Fitting a helical minibinder to POP5

How can a small protein cover a nonpolar surface while accommodating the charges around it? This site on Bursaphelenchus POP5, a protein subunit of ribonucleases P and MRP, posed that problem. Its helices and an adjoining strand presented aliphatic and aromatic side chains alongside acids and lysines, which are costly to remove from water without a partner.

Target sequence: MVKVKHRYLLAEVIYDDPMTRNTATDLDIRNAIMNKVGMLHGDLGHASTQSSLQVKVCDSIFSVVVLRVASDALNYVSSSIPFVVSVGNSDAILRVLFQGSSMRTVEKKLIDFNLKLFYAKLQRKPHGDESNALRTAIARVTGSNVSHIKL

Starting binder, 67 residues in three helices: SEREEALEKRYEKAAKSFLKKFRSFGFSKKYSKQLAYLRLLYEFIDELDDDVTYKVLLRVAERAMSQ

Backbone model:
């Protein structure tokens, strides 16, 4: 039996209007991509992608998504994403941050991305004991992943 | 104190919700806990205005990681 291989895409959803942040659903993301696959690659590209494209993660706090797709449909998805200009009723684009072969590699990349966003937020706060305590607590919980994250 | 108890309930509800959501995505238990911890901190960092709030948040986050 031939095994179906999958690829994973981690992408940021960037909204034109920050007041509409976190409005996209799993279905909105999937439909936005599938519409562009149909427009760019026709009915064959759409059909080839439709059965395998899944939105595994739709995270409204950090505005990221994780997509899973069969390897033989990856090019349809990856070539169509740059042309997405709306998600649901909102003007938005998708920026691919990482492509990997497993959920585990995506999980690690998502933790690293969230850490970068968190530390960028911390840099806007005055340095103090509370900020240092938070950095120490995060390093303890994540097994020192913090040491390789540049802010 | 009643303020601490209200904060603890609020943070614990959020932590459980985040953990359940990440587990439903099919993430490993380990990474789901780490992501839930980070999201809890990110969600409430702008409310951290004193040592009491900080201590309650970290206590709840560490409890969620131990389950």
């Amino acid at each position: 039996m031939v095994k179906v291989k999958h690829r994973y895409l981690l992408a940021e959803v960037i909204y034109d209007d920050p007041m509409t942040r976190n409005t996209a659903t799993d279905l909105d993301i999937r439909n936005a991509i599938m519409n562009k696959v149909g427009m760019l690659h026709g009915d064959l590209g759409h059909a080839s992608t439709q059965s395998s494209l899944q939105v595994k993660v739709c995270d409204s706090i950090f505005s990221v998504v994780v997509l899973r797709v069969a390897s033989d449909a990856l090019n349809y998805v990856s070539s169509s994403i740059p042309f997405v200009v709306s998600v649901g009723n909102s003007d938005a684009i998708l920026r691919v941050l990482f492509q990997g072969s497993s959920m585990r590699t995506v999980e690690k990349k998502l933790i690293d991305f969230n850490l970068k966003l968190f530390y960028a937020k911390l840099q806007r706060k005055p340095h103090g004991d509370e900020s240092n305590a938070l950095r120490t607590a995060i390093a303890r919980v994540t097994g020192s992943n913090v040491s390789h994250i540049k802010l | 104190s009643e303020r601490e108890e209200a904060l603890e309930k609020r943070y614990e509800k959020a932590a459980k919700s985040f953990l359940k959501k990440f587990r439903s995505f099919g993430f490993s238990k380990k990474y789901s806990k780490q992501l839930a911890y980070l999201r809890l901190l990110y969600e409430f960092i702008d409310e951290l205005d004193d040592d009491v709030t900080y201590k309650v948040l970290l206590r709840v986050a560490e409890r969620a990681m131990s389950q």

All structures and binding outcomes here were computed, not measured. Each mutant was made from and compared with the reference, meaning the best design so far. Target residues are labelled as such, and all others belong to the binder.

1. Once Q34L was made, the predicted interaction with the target was strengthened. In helix 2, glutamine had rested against target I111. Leucine kept that contact and also reached target V141 and T142, while L58 met target L134. Fuller coverage of a largely nonpolar patch probably helped, and this mutant became the reference.

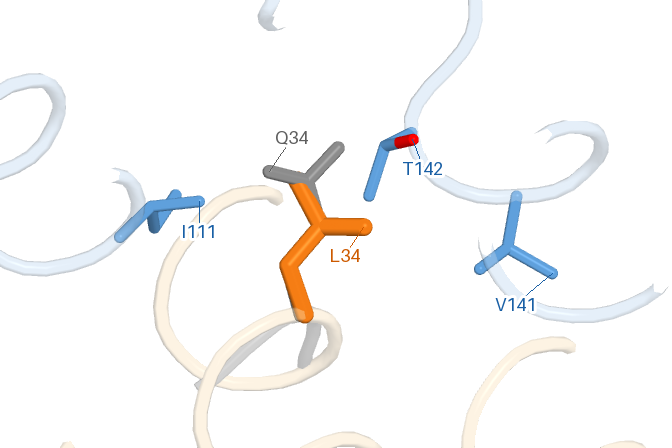
Q34L beside target I111, V141 and T142, with the old side chain gray, the new one orange and target residues blue. In every panel, a dashed line is a polar contact in that particular model; only those that persist from model to model count as bonds in the text.

2. L41E was expected to lower affinity for the target. This helix 2 leucine had nestled among target F118, L134 and I138, whereas the mutant could not be placed reliably. The likely cost was burying a carboxylate among side chains unable to replace its water. L41 stayed.

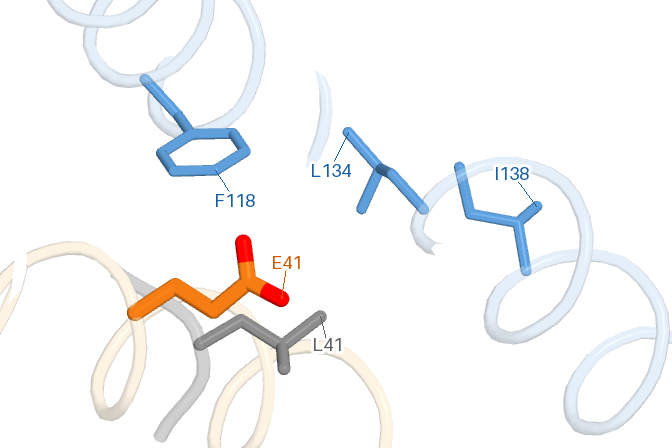
L41E with target F118, L134 and I138.

3. Modeling suggested that I45Q loosened binding relative to the reference. One turn farther along helix 2, isoleucine had contacted target F118, K121, L122 and L134. The mutant's binding geometry was uncertain, but the result suggested that even an uncharged polar group suited this spot poorly. I45 was retained.

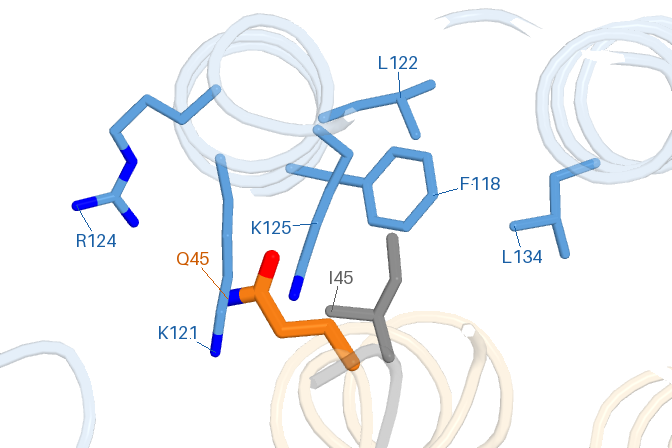
I45Q laid onto the earlier design's pose, near target F118, K121, L122 and L134.

4. Following F25Y/Y31T/D51P, the complex showed improved predicted binding. In helix 1, Y25 kept the contact with target V57 and added a hydrogen bond to target D59. In helix 2, T31 gave up target K108 but stayed against target I111 and hydrogen-bonded to target E107. In helix 3, P51 removed a negative charge near target E130. Elsewhere, I45 gained a backbone hydrogen bond with target K125, and R39 lost its salt bridge to target D59. Any of the replacements could have helped, and all were carried forward.

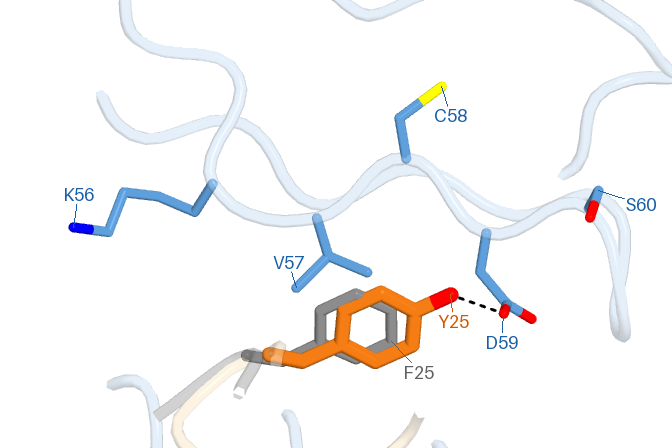
F25Y beside target K56 through S60.

5. Where K21D/S28D/D46E was made, computed affinity slipped. In helix 1, D21 lost the lysine's contact with target I61. In the following loop, D28 formed a salt bridge with target R104 but put an acid beside target E107, to which serine had hydrogen-bonded. In helix 2, E46 touched target K121 without the former salt bridge. Y25 also lost its hydrogen bond to target D59. These costs plausibly outweighed the new charge pair, and the set was dropped.

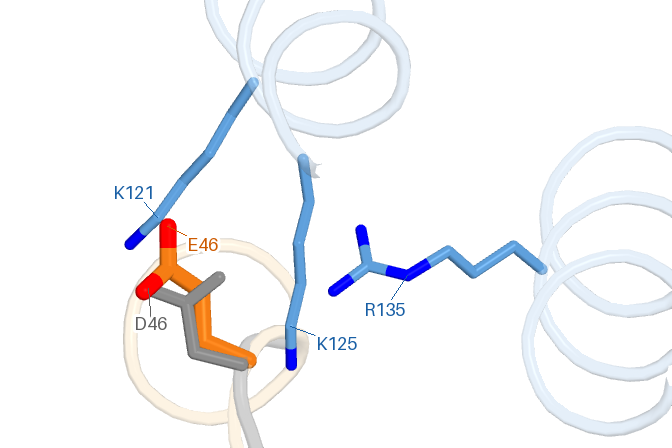
D46E near target K121, K125 and R135, with the old binder laid onto the new pose.

6. With F27I in place, the modeled interaction grew stronger. The loop phenylalanine had touched target V57, M103, E107 and L110, of which isoleucine kept only V57 and E107. However, Y25 switched its hydrogen bond from target D59 to the backbone of target C58, and R39 regained its salt bridge to target D59. The smaller residue may have let its neighbors settle more favorably. This became the reference.

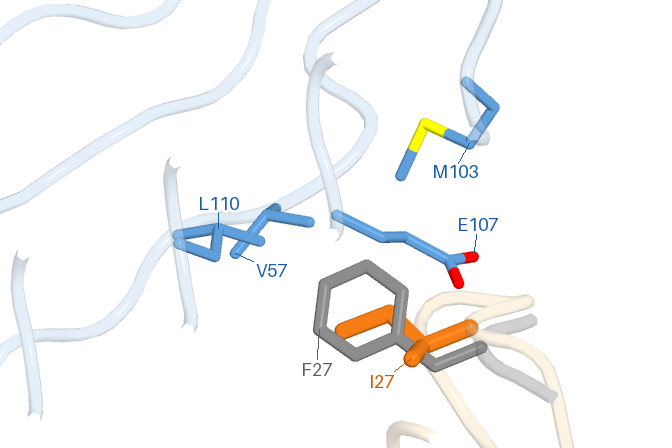
F27I among target V57, M103, E107 and L110.

7. F22I was predicted to reduce affinity. The helix 1 phenylalanine had only grazed target D59, and isoleucine made no lasting contact. Y25 meanwhile lost both its packing and its hydrogen bond with target C58, so the ring at 22 may have helped position it. F22 was kept.

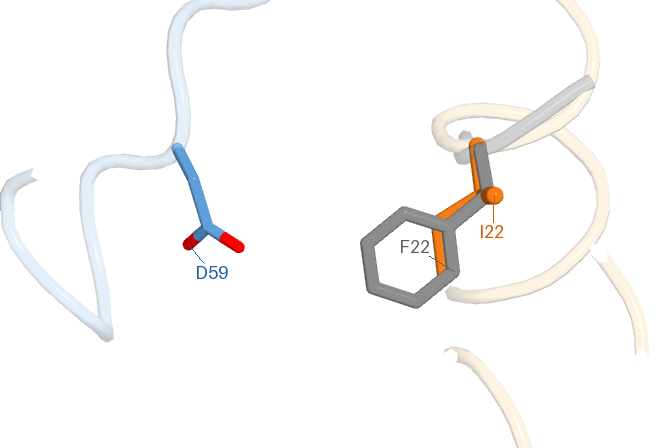
F22I near target D59.

8. Modeling indicated that L35S/I45R/L48D greatly loosened binding. Along helix 2, L35 had lain against target I111 and N114, I45 against target F118, K121, L122 and K125, and L48 lightly against target E130 and L134. No dependable arrangement emerged for the mutant. Making this nonpolar face polar and charged probably disrupted it, though the individual effects could not be separated. The reference stood.

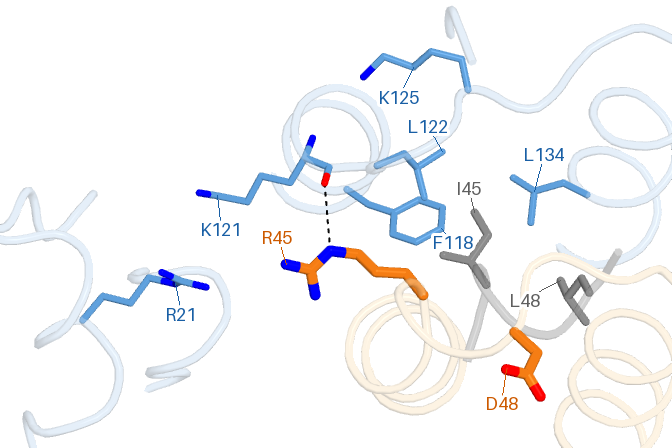
I45R/L48D with target F118, K121, L122, K125 and L134.

9. Following L35Y, predicted binding was severely impaired. Tyrosine kept leucine's contacts with target I111 and N114, reached target F62 and L110, and hydrogen-bonded to target D59 and N114. Elsewhere, Y25 lost packing against target C58, and Y42 lost a backbone hydrogen bond with target K121. The bulky ring may have gained its contacts by disturbing the surrounding fit. L35 remained.

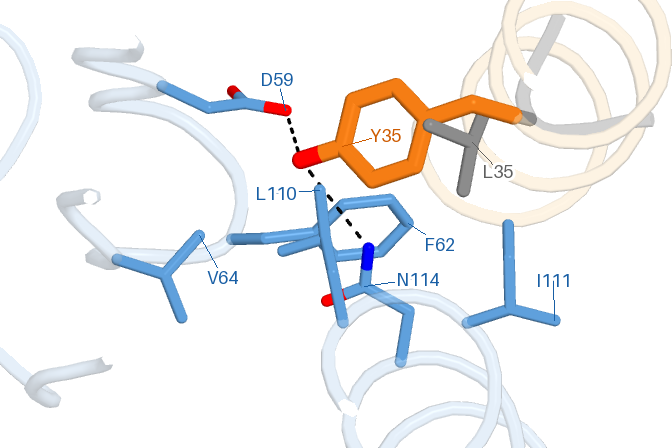
L35Y among target D59, F62, L110, I111 and N114.

10. Where L35F/Y37F/R39Q was made, computed affinity fell sharply. All three lay in helix 2. F35 touched target L110 and I111 but left N114, F37 added target I138 to its contact with target V141, and Q39 reduced the salt bridge with target D59 to a hydrogen bond. Y42 again lost its backbone bond with target K121. A ring at 35 and the missing charge at 39 were both plausible causes. None of the replacements was kept.

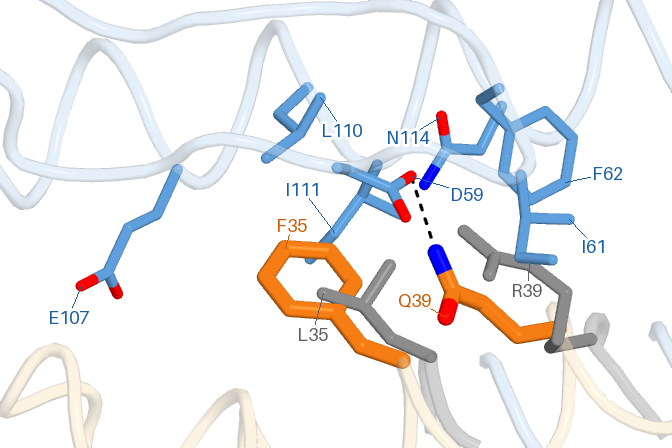
R39Q and L35F with target D59, I61, F62, L110, I111 and N114.

11. Once F22Y was made, the predicted interaction was undermined. Tyrosine turned a glancing contact with target D59 into packing and a hydrogen bond. Y37 gained target I138, while Y42 traded target L117 for I61. These contacts did not readily explain the decline, and F22 stayed.

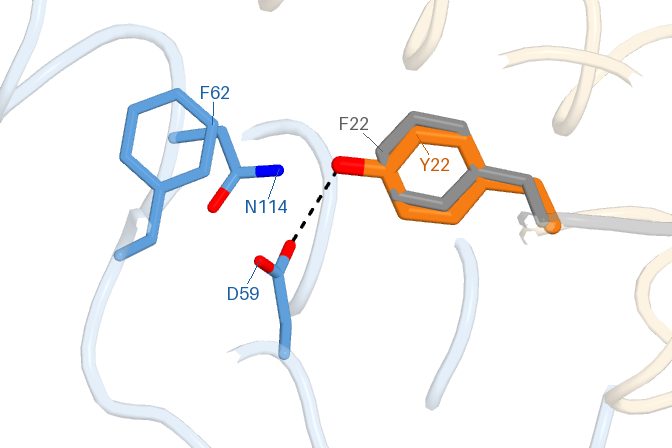
F22Y near target D59, F62 and N114.

12. R39K was expected to lower affinity substantially. Like arginine, lysine formed a salt bridge with target D59 and lay against target I61 and F62, so the contacts left the loss unexplained. Arginine's flat guanidinium group may have offered better bonding geometry in this reference, and it was retained.

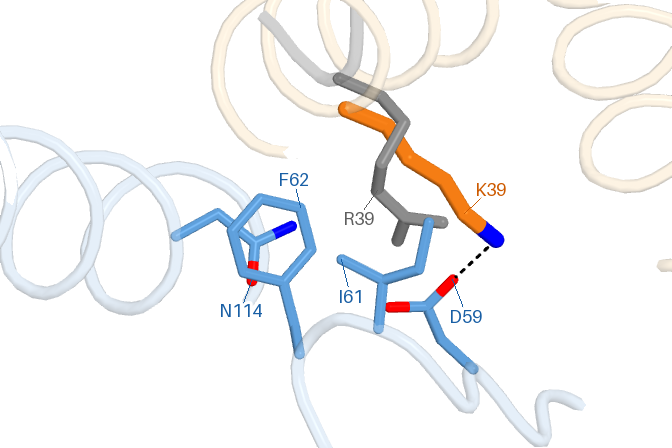
R39K beside target D59, I61 and F62.

13. The modeled complex suggested that L38I tightened binding. In the middle of helix 2, leucine had contacted target L115, while isoleucine also reached target N114 and F118. Y37 gained target I138, and I45 exchanged target F118 for L134. Moving the side chain's branch closer to the backbone apparently improved the fit without altering size or polarity. I38 entered the reference.

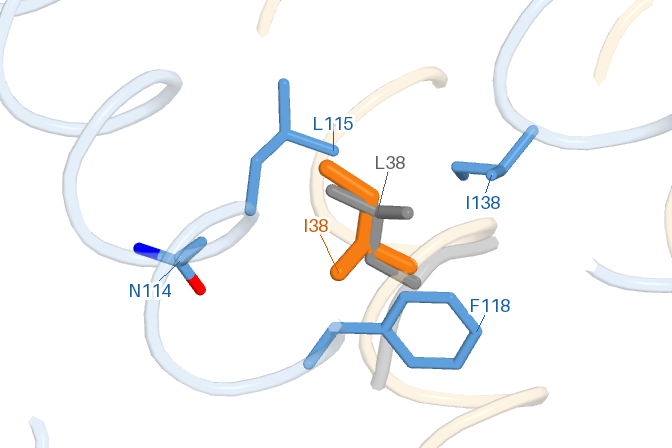
L38I among target N114, L115, F118 and I138.

14. Following L34Q/Y37V/Y54L, the complex showed better predicted binding. The restored Q34 still touched target I111 and now hydrogen-bonded to the backbone of target T142. V37 met target V141 and T142, where tyrosine had met target I138 and V141. In helix 3, L54 kept the contact with target L134. Both I45 and L48 gained target F118, although some packing was lost elsewhere. Trimming the aromatic residues may have let the helices seat better, but no replacement was isolated, so the earlier benefit of L34 was not necessarily contradicted. All three were carried forward.

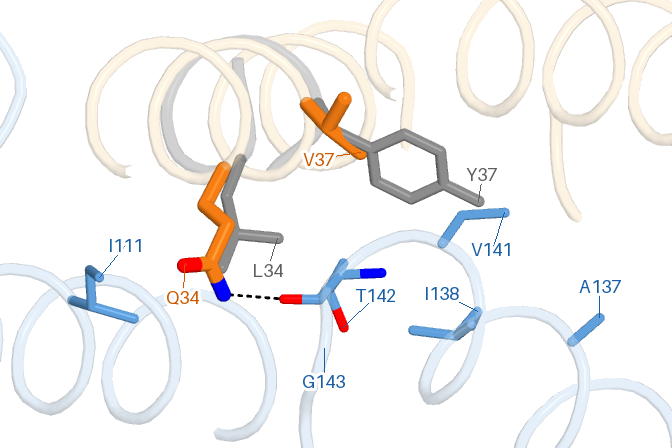
L34Q/Y37V with target I111, I138, V141 and T142.

15. Where R39K was made in this newer reference, computed affinity slipped. Lysine preserved the salt bridge to target D59 and the contact with target I61. I38 and Y42 gained packing, but L48 parted from target F118. Matching the charge again seemed insufficient to reproduce arginine's fit, and R39 stayed.

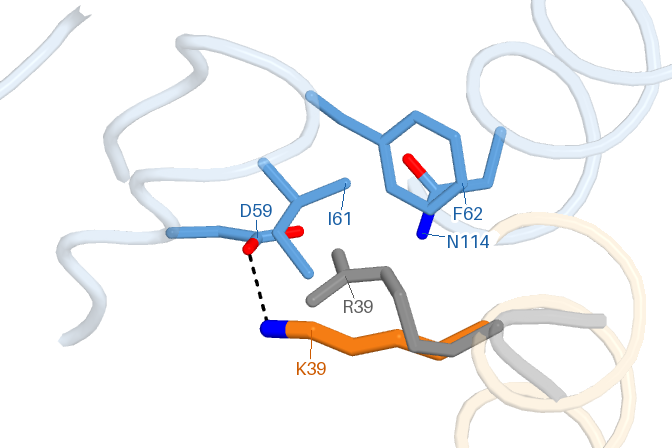
R39K with target D59, I61, F62 and N114.

16. Once R10E was made, the predicted interaction remained about as strong as in the reference. Neither residue at this helix 1 position engaged the target consistently, which probably explained why even a charge reversal mattered so little. It was not adopted.

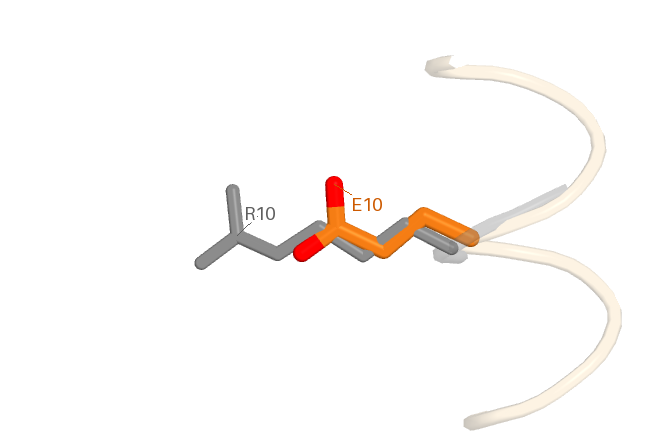
R10E, with no target residue close enough to be drawn.

17. F22Y, made in the current reference, was expected to leave affinity essentially intact. Tyrosine again hydrogen-bonded to target D59, which phenylalanine had only brushed. However, the salt bridges from R39 to target D59 and from D49 to target K125 disappeared. Gains and losses may have canceled, and the reference kept F22.

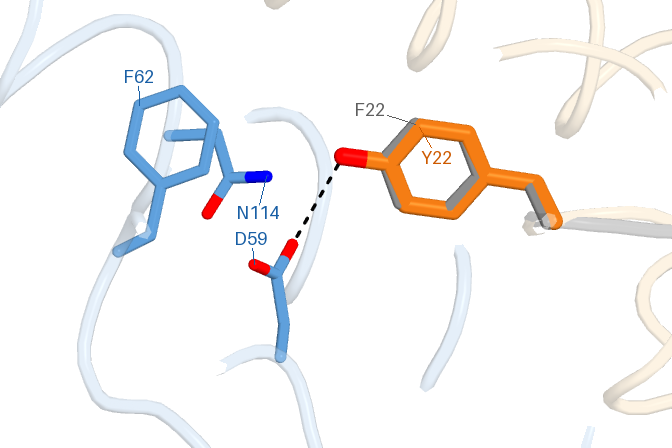
F22Y beside target D59, F62 and N114.

18. The modeled complex suggested that T31S/R39K/E43V did not appreciably change binding. In helix 2, S31 held the hydrogen bond to target E107 but lost target I111. K39 kept the salt bridge to target D59 and added target F62, while V43, like the glutamate before it, merely skimmed target I61. Since R39K alone had been unfavorable, its companions may have compensated, though how was unclear. The reference was unchanged.

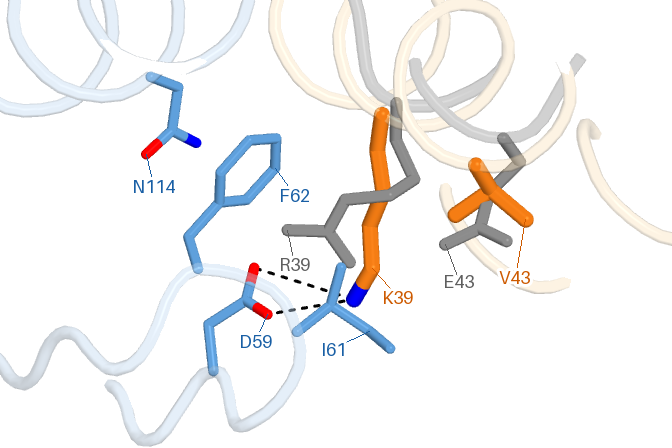
R39K/E43V near target D59, I61 and F62.

19. Following E62N, predicted binding was about the same. The helix 3 glutamate had leaned on target V141, and asparagine touched it only faintly. This peripheral contact apparently contributed little, and E62 was left in place.

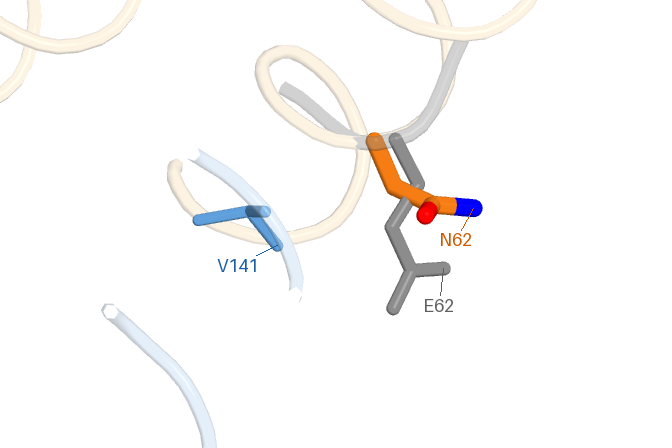
E62N beside target V141.

The best design overall was mutant 14, predicted to bind far better than the starting binder, with a confidently modeled interface. It carried F25Y/F27I/Y31T/Y37V/L38I/D51P/Y54L, with position 34 back at its original glutamine.

Final sequence: SEREEALEKRYEKAAKSFLKKFRSYGISKKTSKQLAVIRLLYEFIDELDDPVTLKVLLRVAERAMSQ

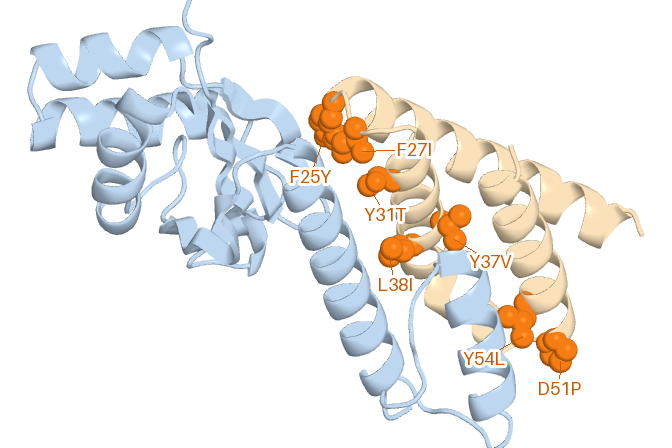
The whole final complex, with the target pale blue, the binder pale orange and side chains that differ from the start as orange spheres.

Against this target, the predictions favored a nonpolar face on helix 2. L35 and I38 covered the area around target I111, N114 and L115, while L41, Y42, I45 and L48 gathered around target F118. V37, L54 and L58 extended that face toward target L134 and V141. Shape appeared to count for more than bulk: isoleucine was preferred at 27 and 38, and smaller residues at 31, 37 and 54 arrived within favorable combinations.

Around this core, the favored design paired polar groups with specific partners. Y25 bonded to the backbone of target C58, S28 and T31 to target E107, and Q34 to the backbone of target T142, although leucine had also served at 34. Arginine at 39 was the most dependable partner for target D59, and acids at 46 and 49 met target K125.

The predictions argued against a charge at 41, a polar residue at 45, an aromatic ring at 35, loss of the ring at 22 and lysine alone at 39. Combined replacements suggested, less firmly, keeping acids away from target E107 and E130. An added hydrogen bond or contact did not by itself signal better predicted binding, so each is best judged alongside what its neighbors lose.